# Side-chain changes in a minibinder for a TatD-like exonuclease

The target is the 3'-5' ssDNA/RNA exonuclease TatD-like from Diadema setosum.

Target sequence: MRGRILILHLRGVEDQTGVHVISRRLIQRSCPGDQRIHLHSFSGDSLQVRARTARFPHCYFGVSALVRSLPDPQRTAVREIPLDRLLLEIDAPHLAPHPGMRYNMPCFLGDVGRLVADIRGLPLAWLMAVTTANAQRLYGY

Starting binder sequence: QEFDFEEIEAEFDRAVAELRERYKNGVGEFIGILDLFLDEDGNITLILLFANDPNAPIVLIVRGLTEEQAERVLAEFLRRMREQ

Backbone model:
């Protein structure tokens, strides 16, 4: 039933711009438009949100506690993530074999959920319901 | 060291064969995991996880890639994952 999910974690030098540009170019050349993608611990800017959403309608953006330390352009990008493609990540292990399990669980989100709700101007309970539904839709549970 | 795509293909063949042996009876969804690191010199490291059971990944790390080389490696990785 499911296509494969590509979980992508991008790490670069301090501004992260280069890794997002190169990654987008590589993925666009290698994947069909219906590829399911989970951008783990997303640190890109608004341009990356718009470009990846336009090319990959099934691209989801995981926001972790790192959002607290992101520069203004990347914090602005969190507001622009399509609400039906937003995921909350409590504490993503680097290359843990179970990243989907941590994103798919109806678990306590603590500071990450409150921080993202404040950034987007949304009630926390509403954000929790939406992001839980998004994770269930991506991973099929 | 010299970029050797044939050696990378052989490692992919071995990883896929091992997954097929572990999961002969069709274990569910395969999750392809890609970690992409870009260093200060513009070199790319790919960390590729071959998994059909998240508790038992096969990990391949390919270091020191140019963008062109990374594209070849990634395209082959994704092709093989699609075929599973």
């Amino acid at each position: 039933m499911r296509g494969r999910i590509l979980i992508l974690h991008l790490r670069g030098v301090e501004d992260q711009t280069g890794v997002h540009v190169i990654s987008r170019r590589l993925i666009q050349r290698s994947c069909p438009g219906d590829q399911r993608i989970h951008l783990h611990s997303f640190s890109g800017d608004s341009l990356q949100v718009r470009a990846r959403t336009a090319r990959f309608p099934h691209c989801y953006f995981g926001v972790s506690a790192l959002v607290r330390s992101l520069p203004d352009p990347q914090r602005t990008a969190v507001r622009e993530i399509p609400l039906d493609r937003l995921l909350l990540e409590i504490d993503a292990p680097h290359l843990a074999p179970h990243p989907g399990m941590r994103y798919n669980m109806p678990c306590f989100l603590g500071d990450v959920g409150r921080l993202v709700a404040d950034i987007r101007g949304l009630p926390l309970a509403w954000l929790m319901a939406v992001t839980t539904a998004n994770a269930q839709r991506l991973y099929g549970y | 060291q010299e970029f050797d795509f044939e050696e990378i293909e052989a490692e992919f063949d071995r990883a896929v064969a091992e997954l097929r042996e572990r999961y002969k009876n069709g274990v569910g969804e395969f999750i392809g995991i890609l970690d992409l690191f870009l260093d200060e010199d513009g070199n790319i490291t790919l960390i590729l996880l071959f998994a059909n059971d998240p508790n038992a990944p096969i990990v391949l790390i390919v270091r020191g890639l140019t963008e062109e080389q990374a594209e070849r490696v990634l395209a082959e990785f994704l092709r093989r994952m699609r075929e599973q």

All structures and binding effects described here are computed, not measured.

## Variant 1

Changing binder Pro54 to Gln and Asn55 to Thr is predicted to destabilize the complex relative to the starting design, which remains the running best. Both residues lie in a loop, where Pro54 rests against target His98 and Asn55 grazes it. The variant cannot be placed reliably on the target; losing the rigid proline ring may loosen the loop.

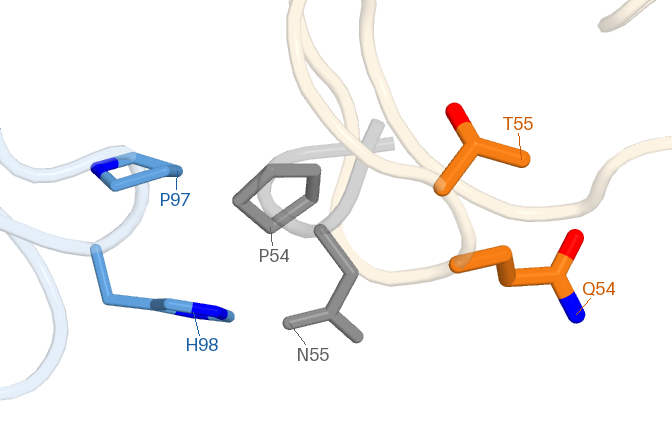
Pro54 to Gln and Asn55 to Thr are overlaid on the earlier pose near target Pro97 and His98, with old side chains gray, new ones orange and target residues blue. Here and below, any dashes link polar atoms that lie close in one sampled model; a bond that most other predictions lack is treated as absent in the text.

## Variant 2

Binder Glu40 to Tyr, Ala70 to Trp and Met81 to Tyr are together computed to be strongly unfavorable. In the running best, loop residue Glu40 meets target Val13, while in the second helix Ala70 brushes target Leu26 and the Met81 backbone hydrogen-bonds to target Arg4. No dependable binding arrangement emerges, possibly because three added aromatic side chains crowd the interface.

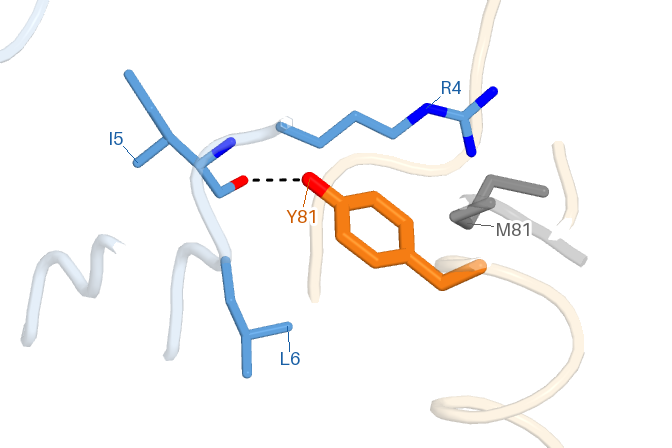
Met81 to Tyr is shown beside target Arg4, Ile5 and Leu6.

## Variant 3

Changing binder Ile31 to Arg, Asp35 to Tyr and Leu36 to Ile is expected to help, and all three are carried forward. Loop residue 31 trades contact with target Ile7 for Ile5 and Tyr139. In the first strand, Tyr35 stays against target His9 but gives up the aspartate's salt bridge to target Arg11.

Binder Ile36 keeps the backbone hydrogen bonds to target His9 and Arg11 and the contact with Ser23, and also reaches target Leu10. Tyrosine and the beta-branched isoleucine both suit strands, so they may reinforce the pairing with the target's strand, although no single change can be credited.

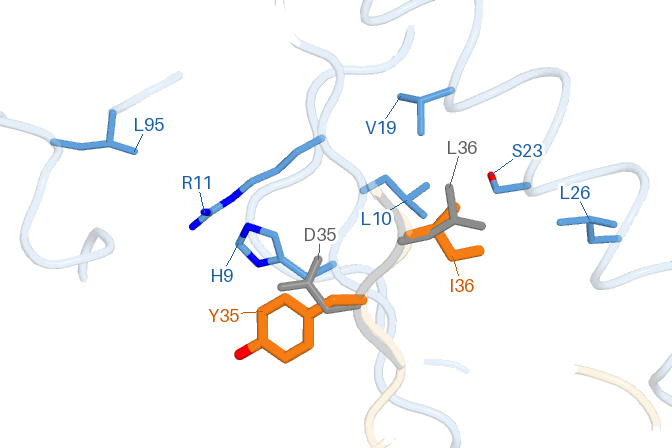
Leu36 to Ile and Asp35 to Tyr appear with target residues including His9, Leu10, Arg11 and Ser23.

## Variant 4

Binder Leu38 to Tyr, Ala70 to Trp and Ala75 to Tyr are predicted to destabilize the complex greatly. Strand residue Leu38 makes backbone hydrogen bonds with target Arg11 and Val13 and nestles against Gly18, Val19 and Ile22 of the target helix. The two helical alanines only skim target Leu26 and Ser30. The variant has no reliable placement, which suggests too little room for rings at one or more of these sites.

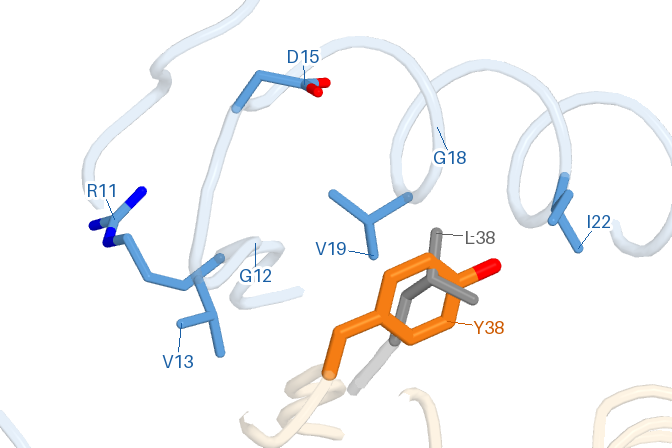
Leu38 to Tyr is shown among target residues including Val13, Gly18, Val19 and Ile22.

## Variant 5

In the binder's second helix, Ala75 to Lys with Leu78 to Ile is computed to be favorable, making this the running best. Where alanine hardly reaches target Ser30, the longer Lys75 lies along target Arg29 and Ser30. Ile78 retains target Leu6 and Ser30 and adds Cys31.

The binder also shifts. Its Glu11 gains a hydrogen bond to target His9 and a salt bridge to target Arg11, its Glu18 gains a hydrogen bond to target His40, and its Arg82 loses one to the target Ser30 backbone. Fuller packing at the end of the target helix may explain the gain.

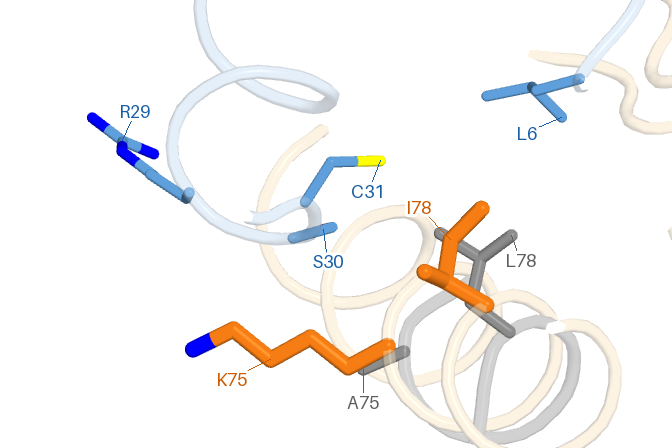
Leu78 to Ile and Ala75 to Lys are drawn with target Leu6, Arg29, Ser30 and Cys31.

## Variant 6

Binder Phe30 to Asn, Leu34 to Arg and Leu38 to Ala are expected to hurt badly. Beforehand, loop residue Phe30 covers target Ile5 and Ile7, strand residue Leu34 meets target Leu8, and Leu38 fits against the target helix. The new contacts cannot be assigned with confidence. All three changes remove hydrophobic surface, and the arginine may also bury a charge.

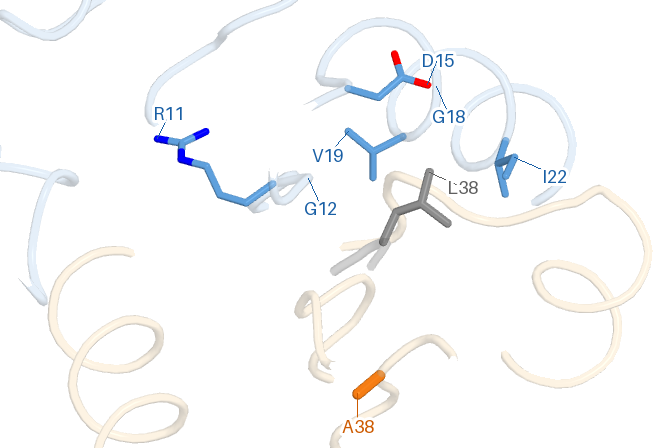
Leu38 to Ala is overlaid on the earlier pose near target Gly18, Val19 and Ile22.

## Variant 7

Changing binder Arg14 to His and Lys75 to Pro is computed to be highly unfavorable. Position 14, in the first helix, loses a faint contact with target Pro93, while Pro75 leaves target Arg29 and only brushes Ser30. The binder moves: its Phe37 and Ile47 meet target His98 and Pro97, and its Glu11 and Glu18 lose the bonds gained in variant 5. Proline lacks a backbone amide hydrogen and plausibly distorts the second helix.

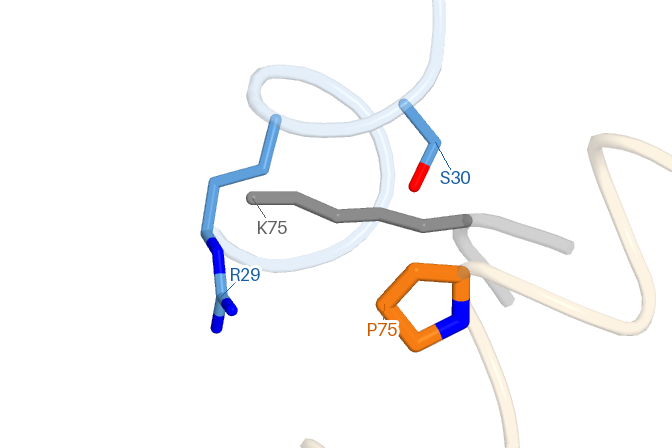
Lys75 to Pro is shown next to target Arg29 and Ser30.

## Variant 8

Binder Glu11 to Ile, Phe37 to Arg and Met81 to Lys are predicted to destabilize the complex severely. In the running best, Glu11 bonds to target His9, Arg11 and His94, strand residue Phe37 lies over target Arg11 through Val13, and Met81 touches target Leu6. No trustworthy pose results. Positive charges near target Arg11 and the nonpolar Leu6 are possible causes.

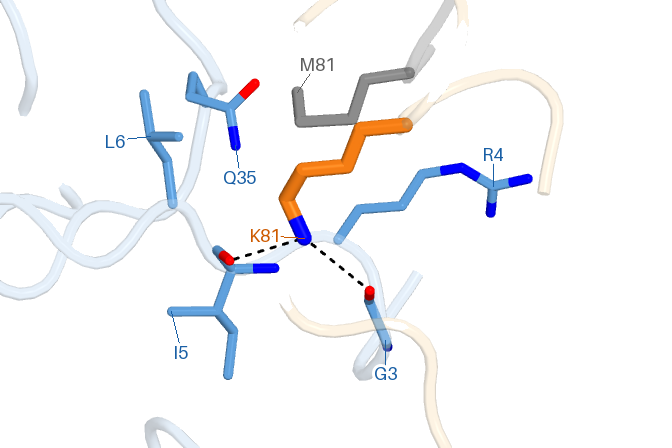
Met81 to Lys appears with target residues including Arg4, Leu6 and Gln35.

## Variant 9

Binder Gly26 to Tyr with Leu34 to Arg is expected to hurt greatly. Loop residue Gly26 lightly touches target Tyr139 through Tyr141, while Leu34 pairs its backbone with target Ile7 and His9 and rests on Leu8. As in variant 6, a design with Arg34 cannot be placed reliably. This suggests that charge suits the site poorly, although the change is never tested alone.

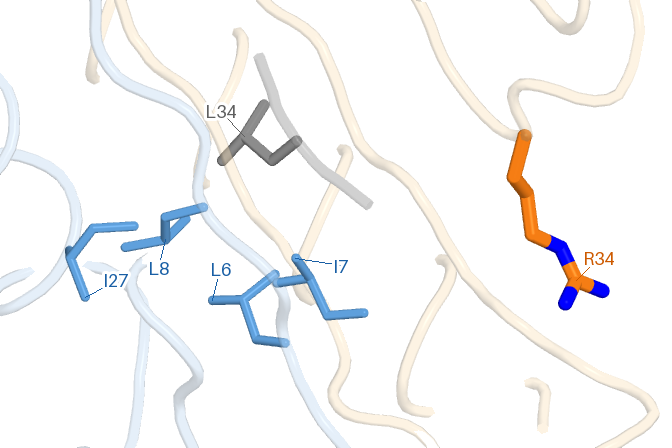
Leu34 to Arg is overlaid on the earlier pose among target Leu6, Ile7, Leu8 and Ile27.

## Variant 10

Changing binder Gly26 to Ser and Leu34 to Trp is computed to be unfavorable. Ser26 has no lasting target contact. Trp34 preserves the backbone pairing and the contact with target Leu8, and adds target Leu6 and Cys31. However, the binder shifts and its Glu11 and Glu18 lose polar contacts, so the large ring may fit only by displacing its surroundings.

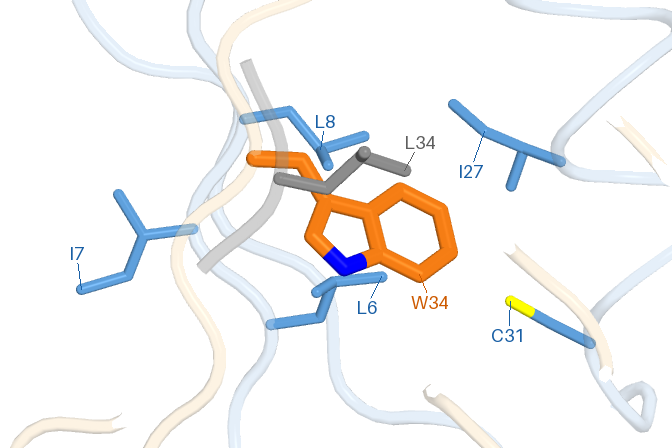
Leu34 to Trp is drawn with target Leu6, Ile7, Leu8, Ile27 and Cys31.

## Variant 11

Binder Val27 to Ser and Ile78 to Leu are predicted to destabilize the complex substantially. Their own contacts do not explain this: loop position 27 still grazes target Tyr139 and Gly140, and position 78 still meets target Leu6, Ser30 and Cys31. Elsewhere, binder Phe3 gains target Arg11, but binder Arg82 loses target Pro32, Asp34 and Gln35. Isoleucine's shape may help position this end of the helix, though Ser27 could also be responsible.

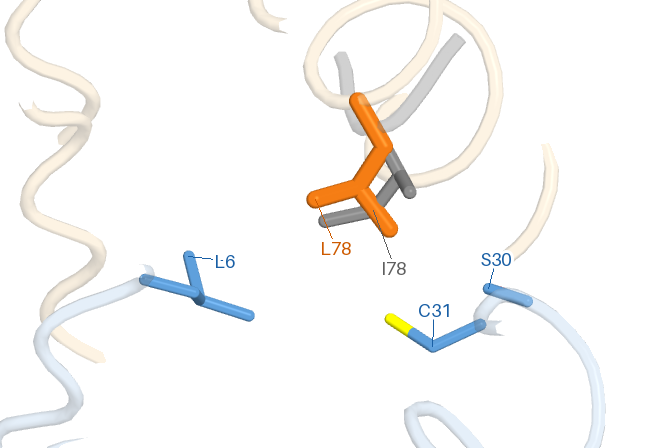
Ile78 to Leu is shown against target Leu6, Ser30 and Cys31.

## Variant 12

Binder Ile33 to Asn and Leu49 to Glu are predicted to stabilize the complex, and both enter the running best. In the first strand, Asn33 keeps the contact with target Ile7 and adds a hydrogen bond to target His9. Position 49, in the second strand, has no persistent target contact before or after.

Binder Phe30 and Leu34 also gain target Arg4 and Leu6, respectively. The bonds that binder Glu11 and Glu18 acquired in variant 5 disappear, so they seem dispensable. The Asn33 amide may replace Glu11 as a partner for the target histidine, but its effect is not isolated.

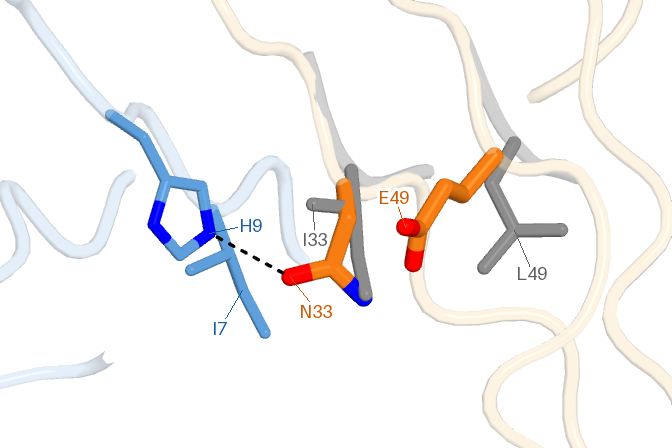
Ile33 to Asn and Leu49 to Glu appear with target Ile7 and His9.

## Variant 13

Two binder loop changes, Val27 to Glu and Asn52 to Val, are together expected to hurt. Neither position holds a steady contact with the target in either design. Binder Arg31 does lose target Tyr139, which hints at an indirect effect on loop shape.

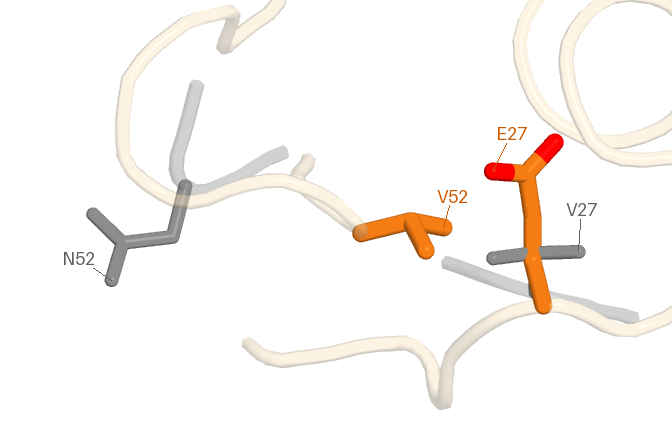
Val27 to Glu and Asn52 to Val are shown with no target residue close enough to draw.

## Variant 14

Changing binder Glu2 to Pro and Gly26 to Glu is computed to be about neutral, so the running best stands. Neither loop position engages the target before or after. Binder Glu29 gains a salt bridge to target Arg36 without evident net benefit.

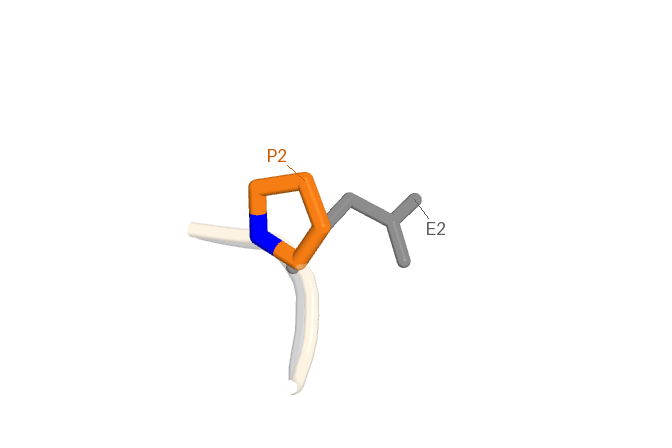
Glu2 to Pro is shown without any nearby target residue.

## Variant 15

Binder Glu29 to Pro, Ile36 to Ala and Lys75 to His are computed to be very unfavorable. In the running best, loop residue Glu29 has no stable target partner, Ile36 sits against target Leu10 and Ser23, and Lys75 touches target Ser30. The variant's position on the target is uncertain. Alanine may leave a cavity at the center of the interface, and the other changes may add to the cost.

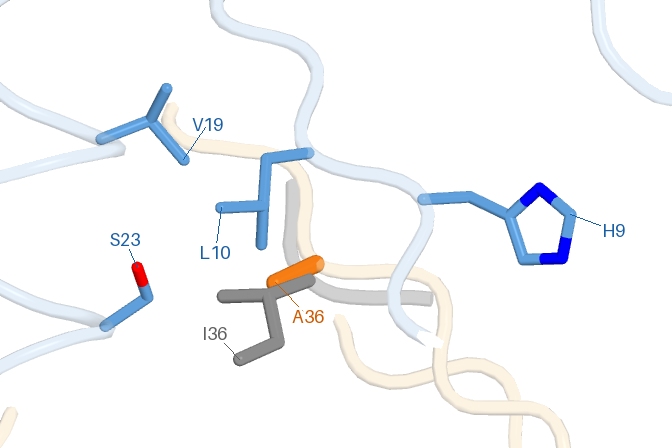
Ile36 to Ala is drawn with target His9, Leu10, Val19 and Ser23.

## Variant 16

Changing binder Gly32 to Ile, Leu38 to Val and Met81 to Lys is expected to hurt considerably. Loop residue 32 keeps its backbone bond to target Ile7 and adds contact with Leu6, while position 81 goes from glancing contacts to packing and backbone bonding with target Arg4.

The shorter Val38 loses target Gly18 and the backbone bond to target Val13. Binder Leu74 and Ile78 lose target Ser30 and Leu6, respectively. This looser fit appears to outweigh both the added contacts and the separation of binder Glu40 from the like-charged target Glu14.

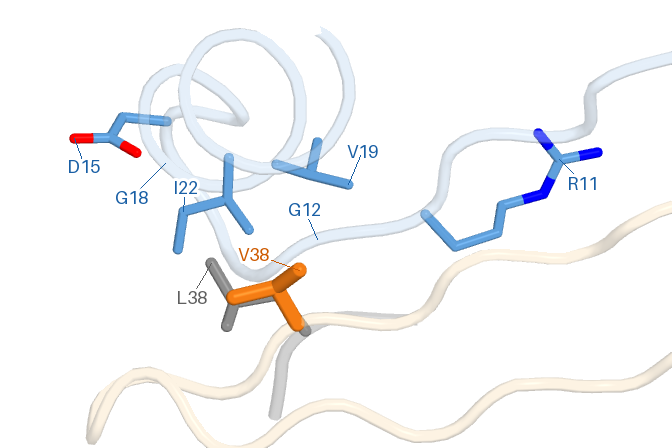
Leu38 to Val appears among target residues including Arg11, Gly18, Val19 and Ile22.

## Variant 17

Binder Glu9 to Gln and Val59 to Thr are predicted to leave the stability of the complex essentially unchanged, and are not kept. The positions lie in the first helix and third strand, and neither old nor new side chains contact the target consistently.

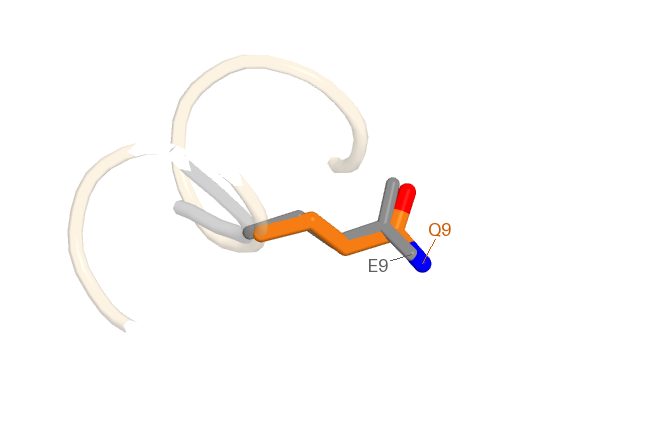
Glu9 to Gln is shown with no target residue in drawing range.

## The resulting design

Variant 12 is the overall best, combining Ile31 to Arg, Ile33 to Asn, Asp35 to Tyr, Leu36 to Ile, Leu49 to Glu, Ala75 to Lys and Leu78 to Ile. It is computed to be far more favorable than the starting design, with a confidently modelled interface.

Final binder sequence: QEFDFEEIEAEFDRAVAELRERYKNGVGEFRGNLYIFLDEDGNITLILEFANDPNAPIVLIVRGLTEEQAERVLKEFIRRMREQ

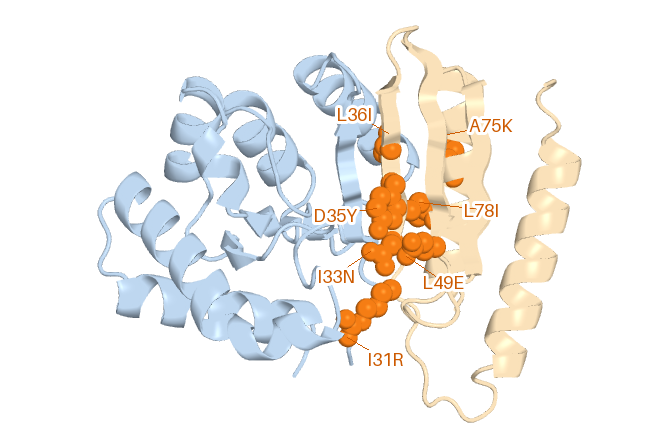
The whole complex is shown with the target pale blue, the binder pale orange and side chains that differ from the start as orange spheres.

## What the predictions favor

The predictions favor a binder whose residues 32 to 38 pair, backbone to backbone, with target Ile7, His9, Arg11 and Val13. Medium-sized aliphatic side chains suit one face: Leu34 against target Leu6 and Leu8, Ile36 against target Leu10 and Ser23, and Leu38 against target Gly18, Val19 and Ile22. On the other face, binder Asn33 and Tyr35 offer target His9 a hydrogen bond and an aromatic surface, and binder Phe37 covers target Arg11.

The binder's second helix supplies hydrophobic packing through Ala70, Leu74 and Ile78 around target Leu26, Ser30 and Cys31, with Lys75 alongside. Complementary charges flank this patch: binder Glu67 and Glu71 face target Arg25 and Arg29, and binder Arg82 faces target Asp34.

The predictions disfavor designs with arginine or tryptophan at binder position 34, shortened side chains at 36 or 38, large rings at 38 or 70, proline at 75, or lysine or tyrosine at 81. Because every variant combines changes, these preferences at single positions remain inferences.